# Substitutions in a nanobody designed against a DUF1659 protein

The target is a DUF1659 domain-containing protein from Desulfitobacterium hafniense.

Target sequence: MTVISTPLVTEMILRYQTGMVNGSPVIRQKSISWLKTDTADEDIYEVAVALFELLDYPLISVTRNNRFELIEE

Starting nanobody, numbered sequentially along the chain: QVQLQESGGGLVQAGGSLRLSCAVSGSIDGILAMGWYRQAPGKQREFVASIIFGDDRNYRDSVKGRFTISRDNAKNTVYLQMNSLKPEDTAVYYCNAKVLSGGPIARLENYWGQGTQVTVSS

In silico complex, binder last:
């Protein structure tokens, strides 16, 4: 039995700071879920940095999630 | 490809109001953020306001409470309502769209309009 892994979804998850409340940062999270599944990590990171470069919000983190379907061949 | 067309600039007295419009056409599905920027003669272009992911709005501190950014998805138009205008708001105002390309390599593309002059007299 041979099982192959088929890419379905690649998304980036962006966490960014929108403010402060009582000395604690207010963090928002958004995802972009229509990325090409073969997108390089460097390209994902560059998009995130470029997006936030002009938006006046500190970018906290960039996360990549990949989802696969397992299929018997 | 995205095309942006600003309108609504002009001459206004201090304390007055203007509404800028930015009509968006072309391939709009990949737009991650829209915003307004301005540039006065001899100065660097500066951030004014943005809508990111269609809902988070951000403003330069000096315009907060006076300016409002909004989007009409049915008309594919972004607005900047400018109230309580001051002479220091005088600049060319540019609409910007940040678009994730749909090609084999993901990258962020910036699209700019031609700009619309806003002049605030004292």
């Amino acid at each position: 039995m041979t099982v192959i892994s088929t890419p379905l979804v690649t998304e980036m998850i962006l966490r960014y700071q929108t403010g402060m409340v009582n000395g604690s940062p207010v963090i928002r999270q958004k995802s972009i879920s229509w990325l090409k599944t073969d997108t390089a990590d460097e390209d994902i990171y560059e998009v995130a940095v470029a997006l936030f470069e002009l938006l006046d919000y500190p970018l906290i983190s960039v996360t990549r999630n990949n989802r696969f379907e397992l299929i018997e061949e | 490809q995205v095309q942006l067309q600003e309108s609504g600039g002009g001459l206004v007295q201090a304390g007055g109001s203007l509404r800028l419009s930015c009509a968006v056409s072309g391939s709009i599905d990949g737009i991650l953020a829209m915003g307004w920027y301005r540039q006065a003669p001899g100065k660097q272009r500066e951030f004014v306001a943005s809508i990111i992911f269609g809902d988070d709005r951000n403003y330069r501190d000096s315009v907060k409470g006076r300016f409002t950014i909004s989007r009409d998805n049915a008309k594919n138009t972004v607005y900047l309502q400018m109230n309580s205008l001051k002479p220091e708001d005088t600049a060319v105002y540019y609409c910007n769209a940040k678009v994730l390309s749909g090609g084999p390599i993901a990258r962020l593309e910036n699209y700019w309009g031609q700009g619309t002059q806003v002049t605030v007299s004292s």

Every binding outcome here is computed from the interface of a predicted structure, and neither structures nor outcomes are measured.

## Step 1: G102A/P104Y/L108V

The predicted effect of G102A/P104Y/L108V in CDR3 is negative. In the starting binder, L108 rests against target helix residues A50 and L51, G102 grazes target K36, and P104 has no stable partner. Valine may be too short to reach the helix, but the variant cannot be placed reliably and no substitution is isolated. The starting design is kept.

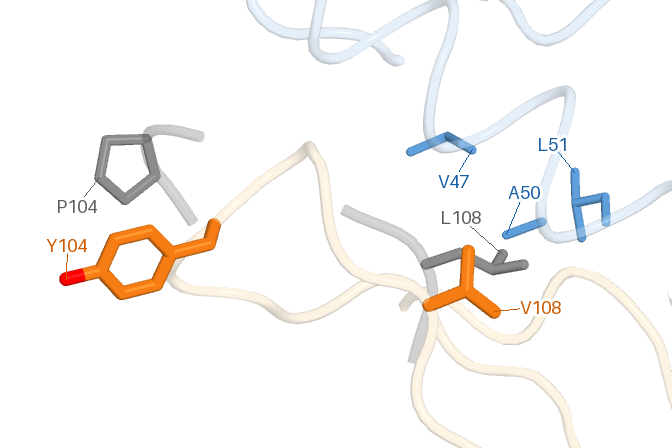
L108V and P104Y with target V47, A50 and L51, with old side chains in gray, new ones in orange and target residues in blue. These views use one predicted model apiece and draw its polar contacts as dashes; the text goes by what most predictions agree on, which may be fewer bonds.

## Step 2: G103Y

G103Y gives a poorer predicted binder and is dropped. Binder G103, in CDR3, lies just within reach of target K36. The variant's binding mode is uncertain, so a need for glycine's small size or backbone freedom is only an inference.

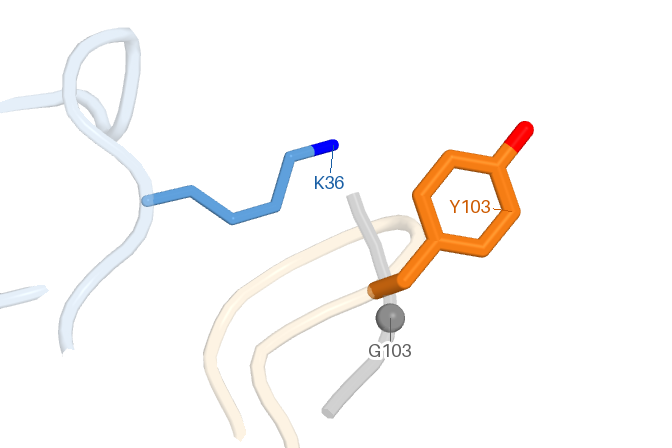
G103Y with target K36.

## Step 3: D56W

D56W is predicted to weaken binding and is not retained. Binder D56, in CDR2, forms a salt bridge with target R28 and lies against target Y16, to which it hydrogen-bonds. Tryptophan cannot supply that charge pairing, a plausible cause, although the model finds no dependable placement for it.

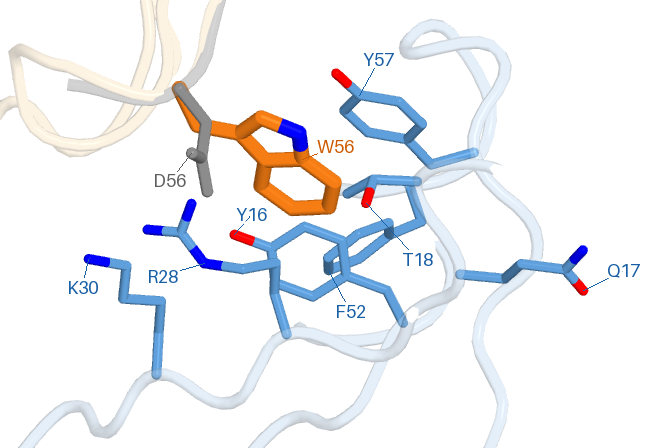
D56W, overlaid on the earlier design's pose, with target Y16, R28, K30 and Y57.

## Step 4: A33F/I52Y/D56I

With A33F/I52Y/D56I the nanobody is less likely to bind, by the model. Binder A33 originally skims target L51, while binder I52 meets the hydrophobic target residues L51, F52 and L55. Aromatic replacements might crowd this patch, and D56I again removes the charge facing target R28. With the variant's geometry unresolved, these explanations remain open, and the starting design stands.

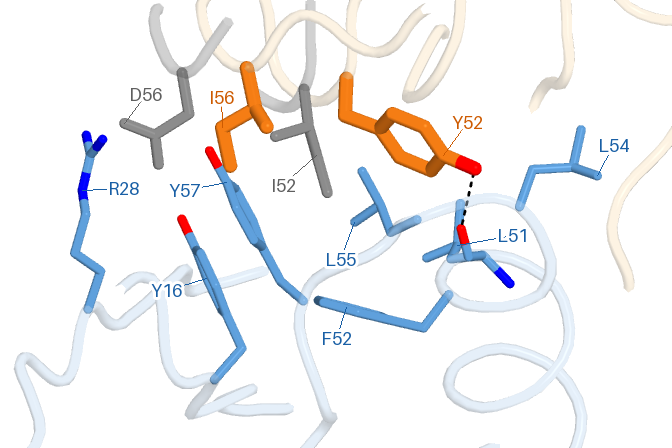
I52Y and D56I with target Y16, R28, L51, F52 and L55.

## Step 5: F53Q/L100W/R107Y

F53Q/L100W/R107Y is predicted to be severely damaging and is discarded. Beforehand, binder F53 covers target Y16, K30, I32 and L51, binder L100 sits against target W34 and V47, and binder R107 brushes V47. A polar residue at 53 or extra bulk at 100 could disturb this largely nonpolar packing, but no reliable complex emerges to distinguish the causes.

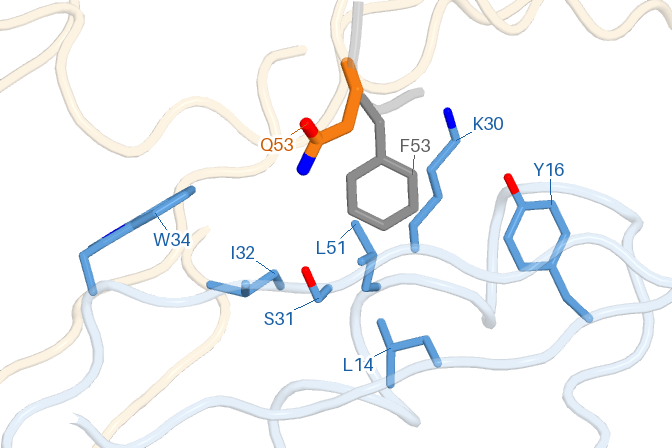
F53Q, overlaid on the earlier design's pose, with target Y16, K30, I32 and L51.

## Step 6: G102Q

G102Q is predicted to strengthen binding and is carried forward. Where glycine only grazes target K36, glutamine lies along target L35 and K36 and hydrogen-bonds to the backbone of W34 and K36. The binder backbone at 102 and 103 also bonds to K36. An amide can both donate and accept hydrogen bonds, which probably suits this target loop. The gain apparently outweighs losses in CDR2, where binder I52 leaves target L51 and binder N58 loses its bond to the target L55 backbone.

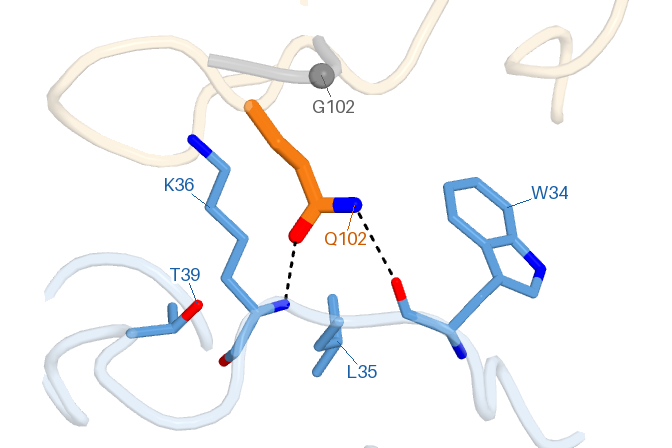
G102Q with target W34, L35, K36 and T39.

## Step 7: Q102D

Against the best design so far, Q102D has a negative predicted effect. Binder residue 102 keeps its backbone bond to target K36 but loses its side-chain bonds and packing, and the bond from binder G103 disappears. Aspartate is shorter, lacks a side-chain donor and forms no modelled salt bridge with K36, suggesting that reach and hydrogen bonding matter more here than charge. Q102 stays.

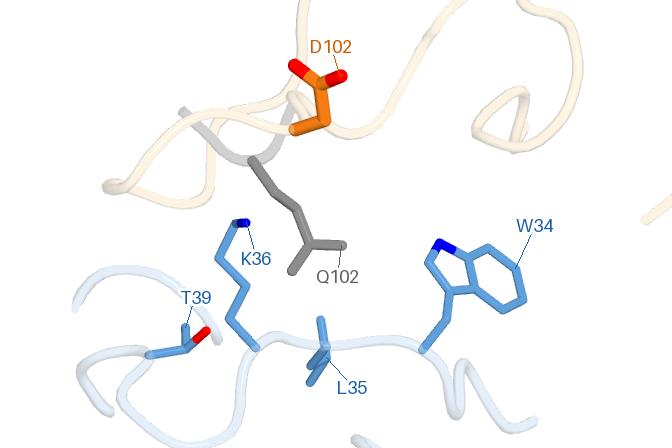
Q102D with target W34, L35, K36 and T39.

## Step 8: L100P

L100P yields a far poorer predicted binder, so leucine remains. Binder L100 spans target W34 and V47. Proline has less reach and restricts the backbone, so it may both remove packing and distort CDR3, though the modelled complex is too uncertain to confirm either.

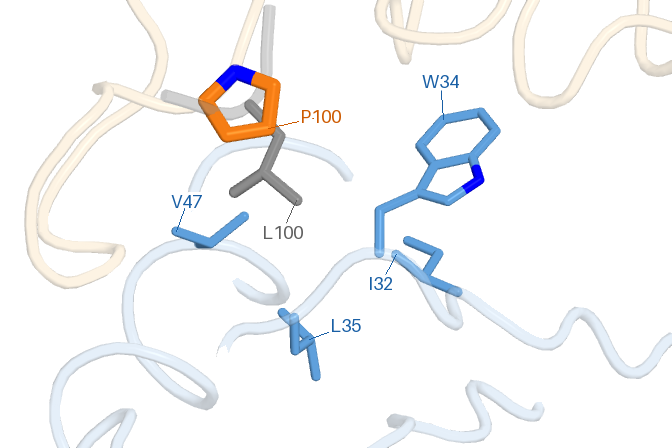
L100P with target I32, W34, L35 and V47.

## Step 9: F53I

F53I is predicted to be tolerated, with essentially no change, and is not adopted. Isoleucine keeps the contact with target I32 but gives up those with Y16, K30 and L51. Meanwhile, binder N58 regains its bond to the target L55 backbone, which may compensate. The aromatic ring appears dispensable.

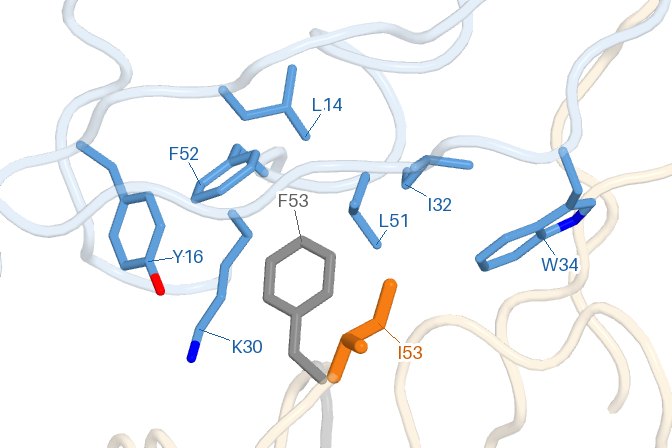
F53I with target Y16, K30, I32 and L51.

## Step 10: I105Y

By the model, I105Y makes the nanobody more likely to bind, and it joins the best design so far. Binder I105 has only marginal contact with target D43, whereas tyrosine settles against this helix residue. The larger side chain may cover the surface better, even though binder G103 loses its backbone bond to target K36.

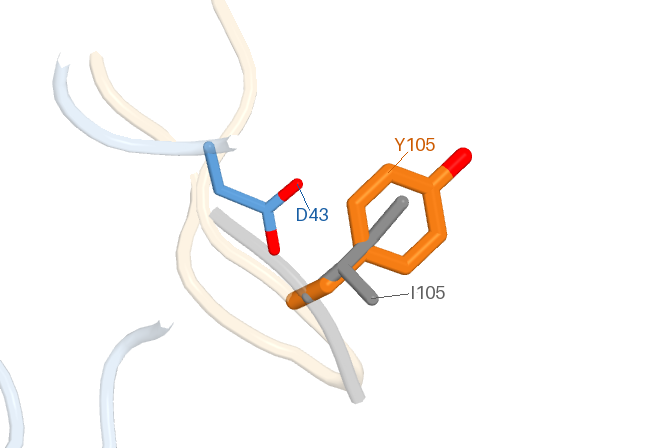
I105Y with target D43.

## Step 11: L32W/K98W/Q102Y

The predicted effect of L32W/K98W/Q102Y is strongly negative, and the set is rejected. Before the change, binder L32 nestles among target I32, W34 and L51, binder K98 also meets L51, and binder Q102 bonds to the backbone of target W34 and K36. The tryptophans could overfill the space around L51, while tyrosine removes the amide. Neither idea can be checked, as the variant has no trustworthy placement.

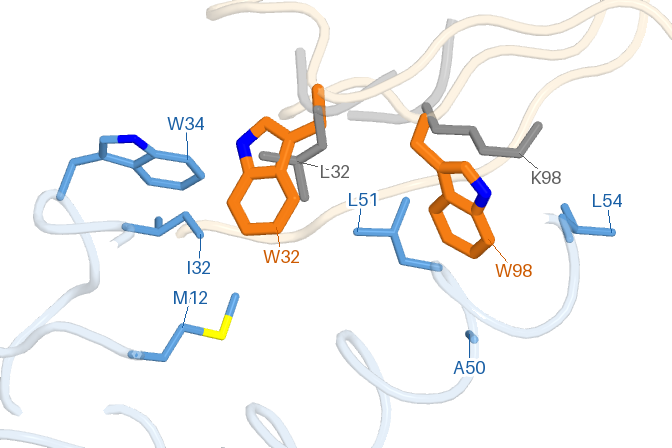
L32W and K98W with target I32, W34, A50, L51 and L54.

## Step 12: A33S/I52L/R57T

A33S/I52L/R57T produces a better predicted binder, and all three substitutions are kept. Binder I52 contacts target L55 and Y57, and leucine extends this to Y16, L51 and F52. Binder residue 33 still only skims target L51, and residue 57 retains its backbone bond to target Y57. A closer hydrophobic fit at 52 is a possible explanation, but I52L is not tested alone.

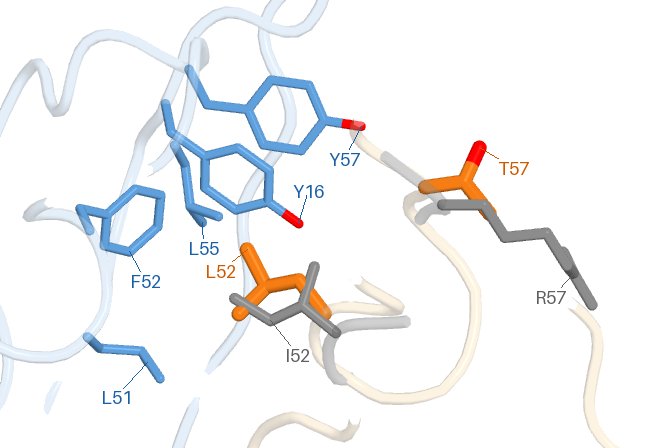
I52L and R57T with target Y16, L51, F52, L55 and Y57.

## Step 13: G54N/N58K/A106L

G54N/N58K/A106L is predicted to weaken binding greatly and is set aside. Binder N54 adds a hydrogen bond to target Y16 where glycine has no lasting contact, and binder K58 keeps target L55 and Y57 but loses target D56. Binder L106 replaces alanine's faint contacts with packing against target L35, T39, D43, I44 and V47.

Elsewhere, binder K98, L100 and Q102 gain contacts, while binder L32 parts from target I32 and W34, and binder Y37 from target L54. These mixed changes do not explain so large a decline.

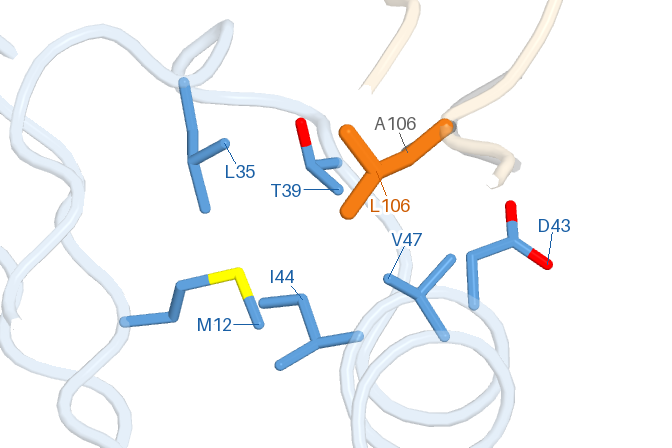
A106L with target L35, T39, D43, I44 and V47.

## Step 14: K98G/S101N/A106L

K98G/S101N/A106L is predicted to be advantageous and is adopted. Binder L106 again fills the site lined by target L35, T39, D43, I44 and V47. Binder G98 gives up lysine's contact with target L51 and just reaches L54, while residue 101 has no consistent partner in either form.

Around them, binder S33 gains target L55, binder F47 gains target D56, and binder Y37 exchanges packing for a hydrogen bond to the target L54 backbone. Binder L32 and L52 lose target W34 and L51, respectively. Since A106L also occurs in step 13, its packing alone cannot decide the outcome.

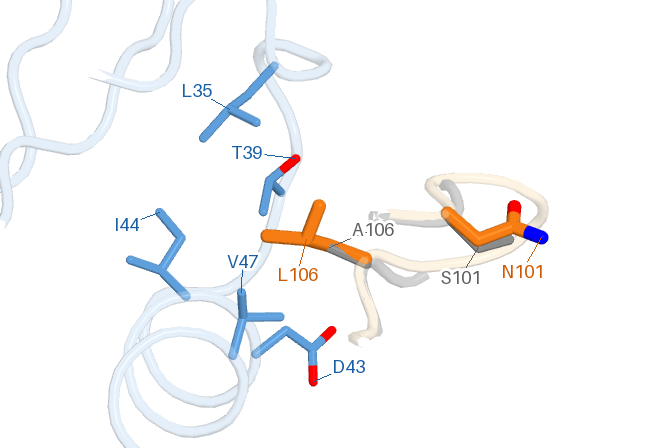
A106L and S101N with target L35, T39, D43, I44 and V47.

## Step 15: T57R

The reversion T57R leaves predicted binding about the same, and threonine stays. Either binder residue bonds to target Y57 through its backbone, which probably explains why the side chain matters little.

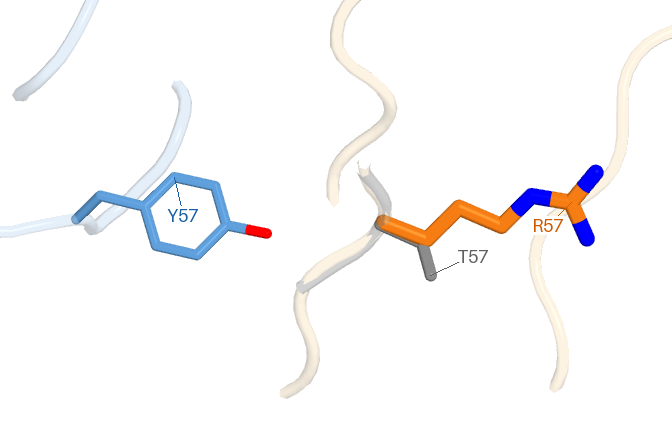
T57R with target Y57.

## Step 16: N96M

N96M is predicted to be damaging and is not kept. Binder N96, at the base of CDR3, scarcely reaches target L54, whereas methionine presses against it. This added hydrophobic contact does not account for the result.

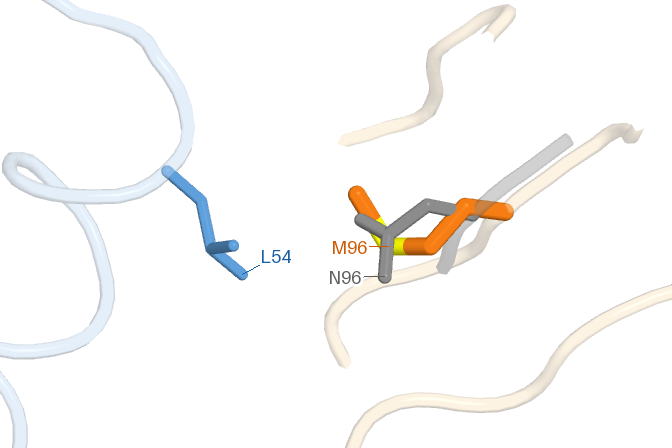
N96M with target L54.

## Final design

The best design overall comes from step 14 and carries A33S/I52L/R57T/K98G/S101N/G102Q/I105Y/A106L. It is a far better predicted binder than the start, with a confidently modelled interface.

Final sequence: QVQLQESGGGLVQAGGSLRLSCAVSGSIDGILSMGWYRQAPGKQREFVASILFGDDTNYRDSVKGRFTISRDNAKNTVYLQMNSLKPEDTAVYYCNAGVLNQGPYLRLENYWGQGTQVTVSS

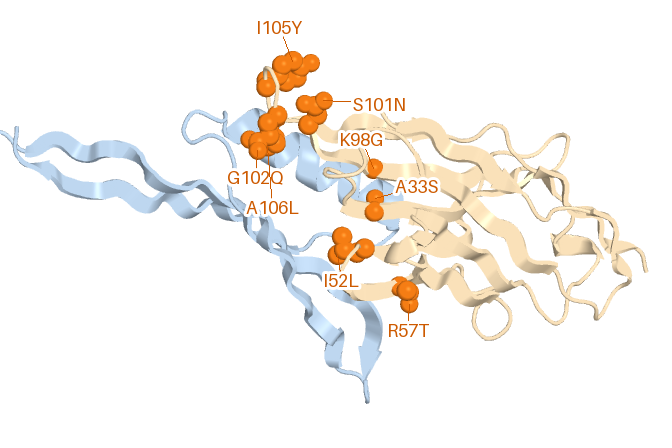
The final complex, with the target in pale blue, the binder in pale orange and side chains that differ from the start as orange spheres.

## What the predictions favor

The predictions favor aliphatic side chains over the target's hydrophobic surface. Binder L32, L100, L106 and L108 surround target V47 and L51, while binder L52 meets target Y16 and L55. Binder position 53 accepts phenylalanine or isoleucine, and tyrosine is preferred to isoleucine at 105, beside target D43.

Polar contacts flank this core. Glutamine is favored at binder position 102, where it bonds to the backbone of target W34 and K36. Acidic binder D56 pairs with target R28, and the unvaried binder D55 with R28 and K30. Binder Y37, S50 and N58 bond to the target backbone along L54 to D56, while position 57 acts through its own backbone and takes threonine or arginine.

In the binder, the model disfavors proline at 100, tryptophan at 56, aspartate at 102, tyrosine at 103 and methionine at 96. Combinations that put large aromatics into the hydrophobic core also fare poorly, although no single member can be blamed, and added contacts alone do not ensure stronger predicted binding.